Designing a minibinder for a helix-turn-helix regulator

How can a small helical protein grip a surface that mixes aromatic rings, charged side chains and exposed loop backbone? Rings need cover, while polar groups need partners to replace the water they lose. The target here is a helix-turn-helix transcriptional regulator from an uncultured Acetatifactor species. All structures and binding effects below are computed predictions, not measurements.

Target sequence: MLRRQIMNNPQFTWTVAKMAEQLHVSPGHLQLLYKQQFGLSCMDDVIACRIRKAKDLLLYTDHGISEIAEQYGYLYIEHFCRQFRKNTGMTPSQFRNTNSP

Starting binder, 87 residues, the current lead at the outset: SFVDLLIELVEEKEKEYGEEFKEAREALEAAGDDLQKLIPIIIDLYDKFGNQVNEIMTKLAKEAEKPDAPKELVEFLEALKKHMAKN

In silico complex, binder last:
């Protein structure tokens, strides 16, 4: 249930506190249950979903890198690029240039 | 100083999120005004808790926009962005 909401709405400002409140559990209990069931933290899952959606925008639209970063709530484009690099091995610009049809 | 504000903002998050923000607060207190030590501490938090750190950074950015903003705060924010761009 929660994971599907994350996957469908990665642009939402997800925090552990908001997720725990929605499920009526403590933040600590949420973190434990989520990792036991899915093998990664809930915030790591949010990041992974954002990167997956960003890849689609890079490949199939002409949206600018800063536009994509803003869409997913990154205050600094540099932070978005860093997170994208850590998850894919390359910058958003490199990804678009290498993989676009 | 802006470091005192930064420590206060991290301490507020520590009350909600515990261990990682506690470790960061202690490291910030030990680093003092040394930008070379402050930056990696904040980057590590950003990698793990981006949305929560965004709240902190938004407040610091608003302080940096004020006419009487400490020059050190403006320099810290620019150095942080530069570090993320390179690494």
């Amino acid at each position: 249930m929660l994971r599907r909401q994350i996957m469908n709405n990665p642009q939402f400002t997800w925090t552990v506190a908001k997720m725990a409140e929605q499920l009526h559990v403590s933040p600590g209990h949420l973190q434990l249950l989520y990792k036991q069931q899915f093998g990664l933290s809930c915030m790591d899952d949010v990041i992974a979903c954002r990167i997956r959606k960003a890849k689609d925008l890079l490949l199939y639209t002409d949206h600018g890198i800063s536009e994509i970063a803003e869409q997913y709530g990154y205050l600094y484009i540099e932070h978005f690029c860093r997170q994208f690099r850590k998850n894919t091995g390359m910058t958003p610009s490199q990804f678009r240039n290498t993989n676009s049809p | 100083s802006f470091v005192d504000l930064l420590i206060e903002l991290v301490e507020e998050k520590e009350k909600e999120y515990g261990e990682e923000f506690k470790e960061a607060r202690e490291a910030l207190e030990a680093a003092g005004d040394d930008l070379q030590k402050l930056i990696p501490i904040i980057i590590d938090l950003y990698d793990k808790f981006g949305n929560q750190v965004n709240e902190i950074m938004t407040k610091l950015a608003k302080e940096a926009e004020k006419p009487d903003a400490p020059k050190e705060l403006v320099e810290f924010l620019e150095a942080l962005k530069k570090h993320m761009a390179k690494n």

Q: Binder G50, in helix 4, only grazes target H79. Is G50L predicted to improve recognition?

A: Yes, predicted recognition improves, and this mutant becomes the current lead. L50 rests against target Y74, probably supplying nonpolar cover that glycine cannot. Binder D47 gains hydrogen bonds to target H79 and Q83, although binder N51 loses those to target W14 and R50.

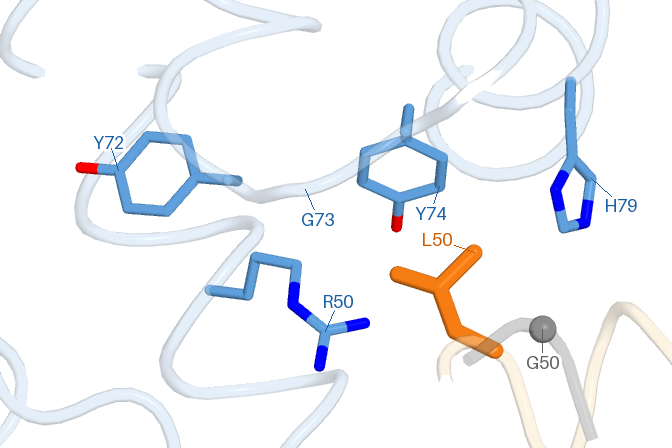
G50L, with the old residue gray, the new orange, and target residues including Y74 and H79 blue. These views use one predicted model apiece and draw its polar contacts as dashes; the discussion ignores those that don't recur across predictions.

Q: Binder E20 brushes target Q31, L50 meets target Y74, N54 hydrogen-bonds to the target G73 backbone, and K81 lies against target Y76 and E78. Is binding expected to be better or worse after E20D+L50M+N54H+K81Q?

A: Predicted binding is far worse, with no reliable bound arrangement. Several contacts are disturbed together, so no single change can be blamed.

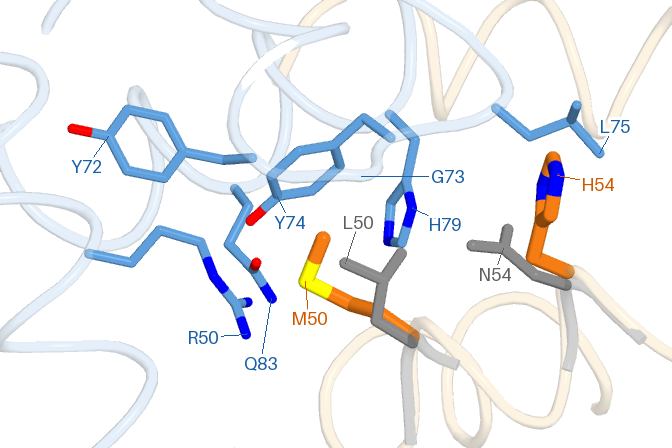
L50M and N54H overlaid on the earlier pose, near target G73, Y74 and L75.

Q: Binder N51, in helix 4, lightly touches target T13, W14 and T15. Does N51D enhance modelled binding?

A: No, modelled binding is about the same, and the current lead stays. D51 contacts target T15 and forms a salt bridge with target R50. The cost of stripping water from a carboxylate may offset that gain.

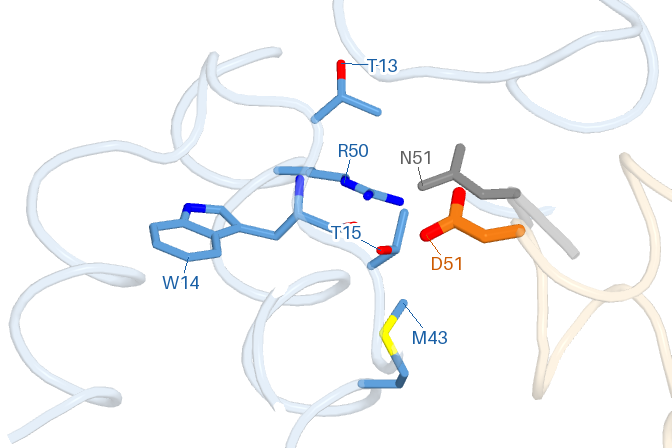
N51D beside target T15 and R50.

Q: Binder Y17, in helix 1, covers target V16 and A17, N51 skims target T13 to T15, and A61 and L80 lack steady contacts. Which ranks higher, Y17L+N51D+A61K+L80M or the current lead?

A: The mutant is predicted to bind more strongly and becomes the current lead. D51 bridges to target R50, hydrogen-bonds to the W14 backbone and contacts T13, W14 and M43. L17 keeps target V16, K61 grazes target Y76, M80 makes no steady contact, and binder N54 gains target L75. Since N51D alone was neutral, the gain seems to need at least one of its companions.

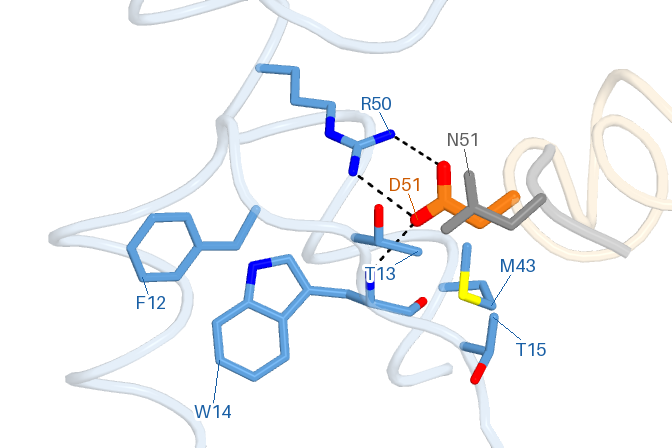
N51D among target T13, W14, M43 and R50.

Q: Binder L77 brushes target Y76, K81 rests on target Y76 and E78, and the N87 backbone hydrogen-bonds to target R82. Does L77K+K81P+N87D confer better predicted recognition?

A: No, predicted recognition is essentially unaffected, so the current lead stays. K77 and P81 touch the same residues as before, and the D87 backbone bonds to target R85. Binder D51 loses target M43, and M84 loses target R82. Lysine's charge at 81 therefore seems dispensable in this combination.

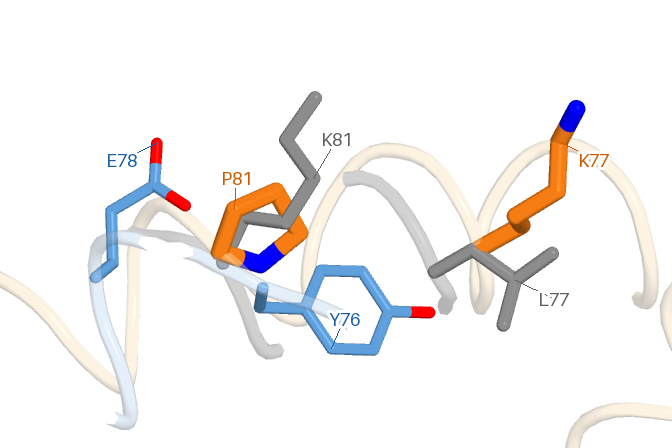
K81P and L77K beside target Y76 and E78.

Q: In the binder, L50 meets target Y74, Q52 target T15, N54 target G73 and L75, and K81 target Y76 and E78. Would L50K+Q52M+N54S+K81I bind better or worse?

A: Much worse, by prediction, and no convincing complex emerges. Putting a charge in leucine's place may be costly, but the other changes could contribute.

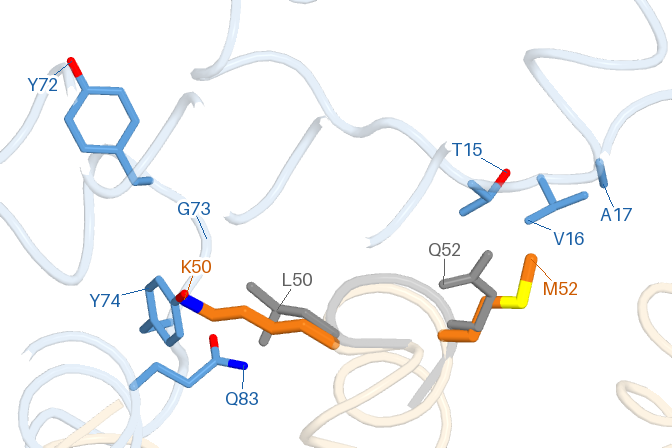
L50K and Q52M overlaid on the earlier pose, near target Y74 and T15.

Q: Binder K48, in helix 3, grazes target M43 and I47, while L38 and I56 have no steady target contact. Does L38A+K48M+I56V enhance computed binding?

A: Yes, computed binding improves, making this the current lead. M48 still only grazes that pair, and A38 and V56 stay out of contact. Binder D44 gains a salt bridge to target R82, D51 gains target T15 and K61 settles on target Y76, while Y46 loses target Y76 and D51 loses target M43. A subtle repositioning may be responsible, as the changed residues' own contacts explain little.

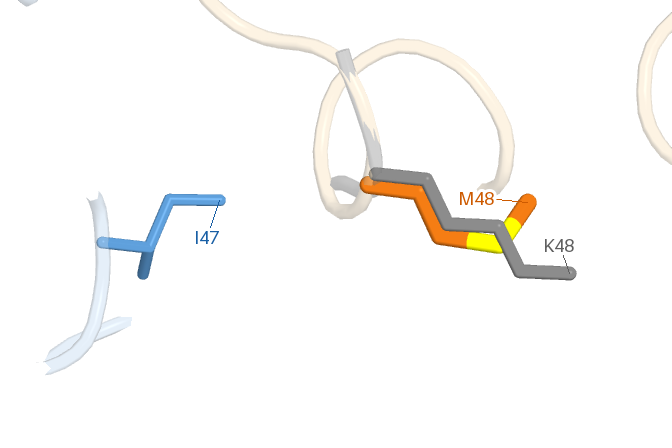
K48M beside target I47.

Q: Binder D47 forms a salt bridge with target R82 and hydrogen bonds with H79 and Q83. Binder M48 skims target M43 and I47, and L77 skims target Y76. How does D47H+M48F+L77V rank against the current lead?

A: The current lead is predicted to bind far more strongly, and the mutant finds no dependable pose. Losing the acid facing target R82 is a plausible cause, though not isolated.

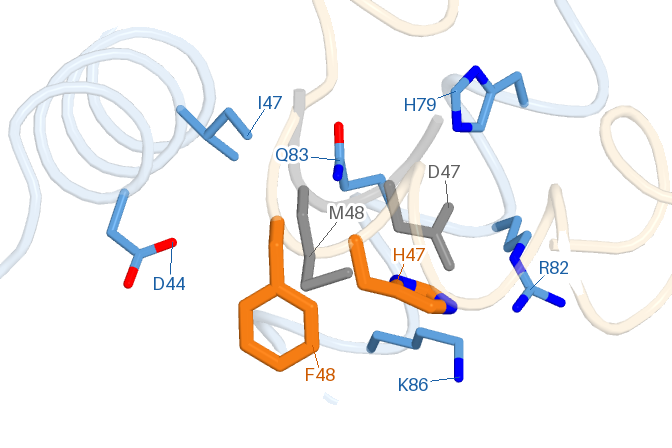
D47H and M48F overlaid on the earlier pose, near target I47, H79 and R82.

Q: Binder Q52 contacts target T15, M84 in helix 5 spans target Y76, E78, H79 and R82, and N87 bonds to target R82 and R85. Is Q52F+M84Q+N87I expected to improve recognition?

A: No, predicted recognition worsens greatly, leaving no credible pose. Glutamine may suit methionine's broad contact poorly, but the changes cannot be separated.

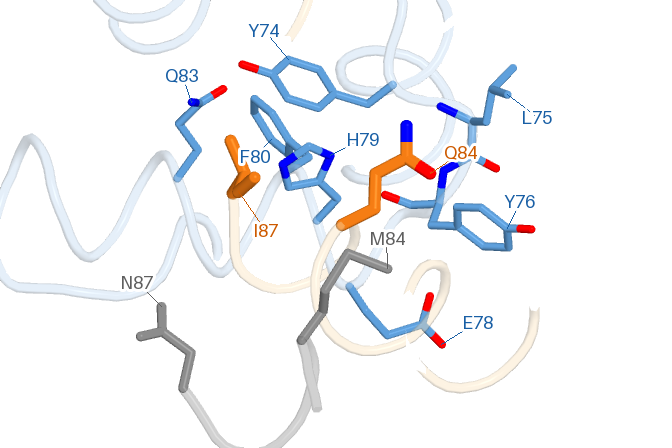
N87I and M84Q overlaid on the earlier pose, near target Y76, E78 and H79.

Q: Binder Q52, in helix 4, rests against target T15. Would binding be better or worse after Q52L alone?

A: Far worse, in the prediction. L52 has no steady contact, and neighboring D51 loses target W14 and T15, including its hydrogen bond. Binder L50 gains target G73 and K61 gains target L75, evidently without compensating. Glutamine probably suits this polar loop and helps seat D51.

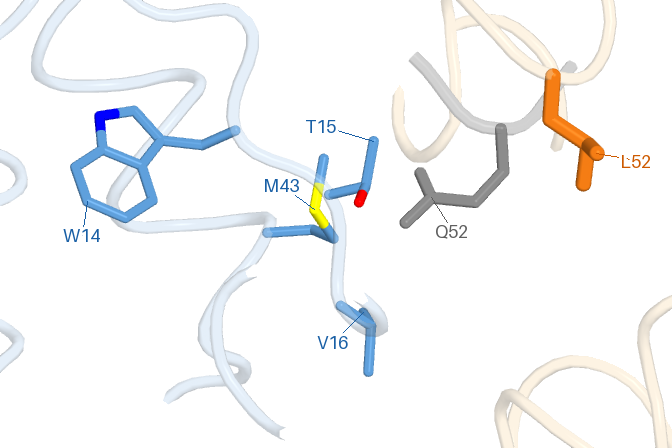
Q52L near target W14, T15 and V16.

Q: Binder Q52 contacts target T15, E55 brushes it, and M84 spans target Y76, E78, H79 and R82. Does Q52L+E55V+M84W enhance predicted binding?

A: No, predicted binding falls sharply, with no trustworthy pose. Q52L is damaging by itself, so this says little about the other changes.

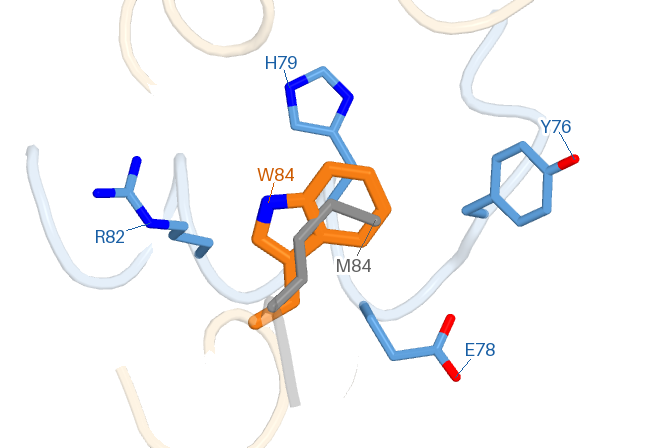
M84W among target Y76, E78, H79 and R82.

Q: Binder L50 lies against target Y74. Which is expected to bind more strongly, L50S or the current lead?

A: The current lead, by a wide predicted margin. This single change leaves no reliable complex. Small, polar serine presumably cannot cover the ring as leucine does.

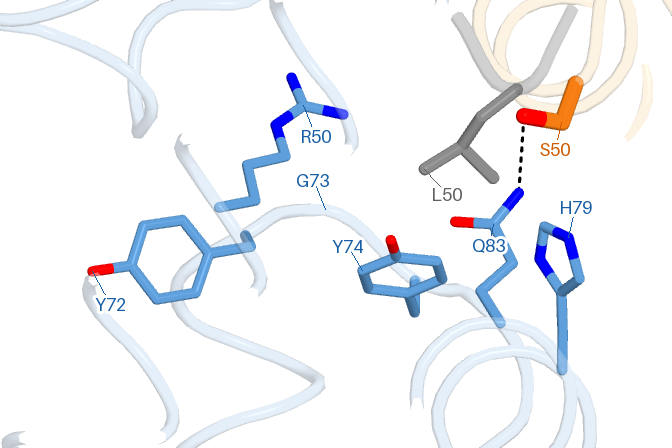
L50S near target G73, Y74 and H79.

Q: Binder Y46 rests on target H79, D47 bonds to target H79, R82 and Q83, L50 covers target Y74, and D51 links target R50 with the W14 loop. Does Y46M+D47S+L50V+D51E improve modelled recognition?

A: No, modelled recognition is much poorer, and no pose is convincing. An acid is removed, another lengthened and the leucine shortened, and any of these could upset the fit.

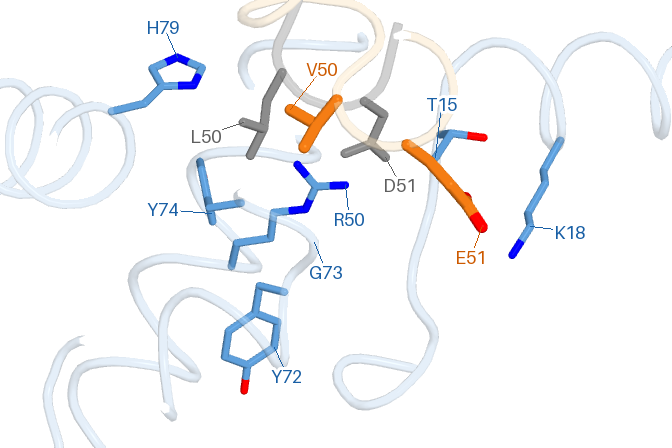
D51E and L50V near target T15, R50 and Y74.

Q: Binder Y46, in helix 3, contacts target H79. With Y46M alone, is the binder expected to hold the target more or less tightly?

A: Less tightly, the prediction suggests. M46 still contacts target H79, while binder E16 loses target P27. A ring may suit histidine better than a flexible chain, but the contacts do not settle this.

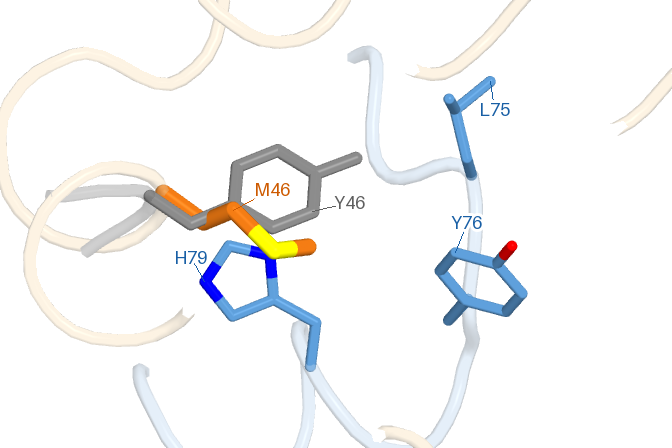
Y46M near target Y76 and H79.

Q: Binder D44 pairs with target R82, N54 engages target G73 and L75, and N87 bonds to target R82 and R85. Is D44Y+N54L+N87W predicted to enhance binding?

A: No, predicted binding drops steeply, without a dependable pose. Swapping polar groups for larger, greasier ones probably sacrifices a salt bridge and hydrogen bonding.

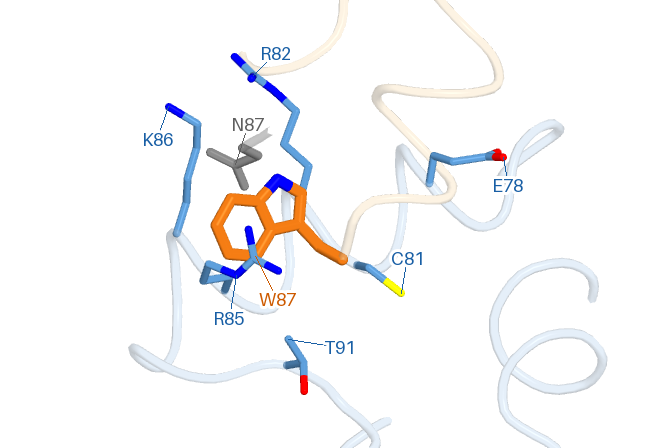
N87W overlaid on the earlier pose, near target R82, R85 and K86.

Q: Binder L50 covers target Y74, E55 grazes target T15, and M84 spans target Y76, E78, H79 and R82. Where does L50Y+E55R+M84R rank beside the current lead?

A: The current lead is expected to bind far more strongly, and the mutant has no credible pose. Tyrosine may crowd position 50, or R84 may repel target R82.

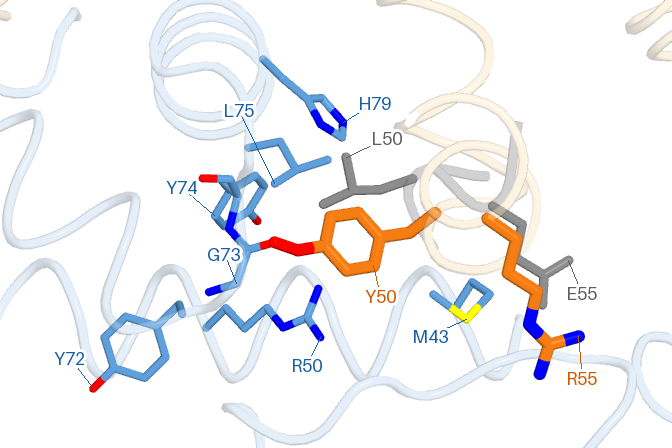
L50Y and E55R near target M43, R50 and Y74.

The best design overall carries Y17L+L38A+K48M+G50L+N51D+I56V+A61K+L80M. It has a confidently modelled interface and is predicted to bind far better than the starting binder.

Final sequence: SFVDLLIELVEEKEKELGEEFKEAREALEAAGDDLQKAIPIIIDLYDMFLDQVNEVMTKLKKEAEKPDAPKELVEFLEAMKKHMAKN

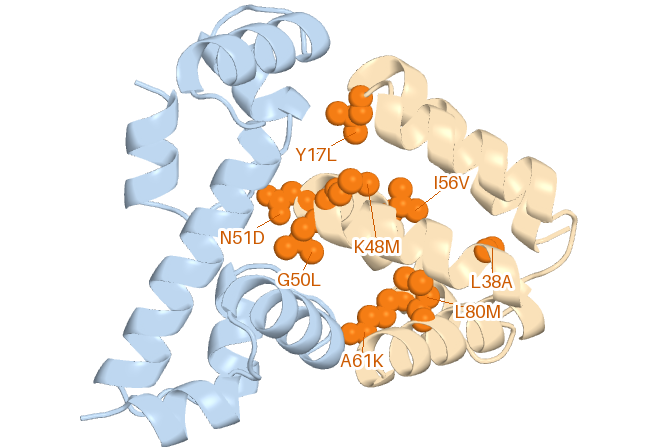
The final complex, with the target pale blue, the binder pale orange and side chains differing from the start as orange spheres.

The predictions favor a binder with leucine at 50 against target Y74, glutamine at 52 against target T15, and tyrosine at 46 against target H79. Single changes support each of these choices.

Less directly, they favor aspartates at binder 44 and 47 facing target R82, and at 51 facing target R50 and the W14 backbone, although that last acid brings no gain alone. Binder N54 and K61 supply hydrogen bonds to the backbone of target G73 and L75, and M84 provides broad contact around target Y76 and H79. Binder positions 77, 81 and 87 tolerate at least one set of replacements.

The predictions argue against glycine or serine at binder position 50, leucine at 52 and methionine at 46. Every mutant that replaces L50 or Q52, or removes an acid facing target R82, fares much worse, though most carry other changes too.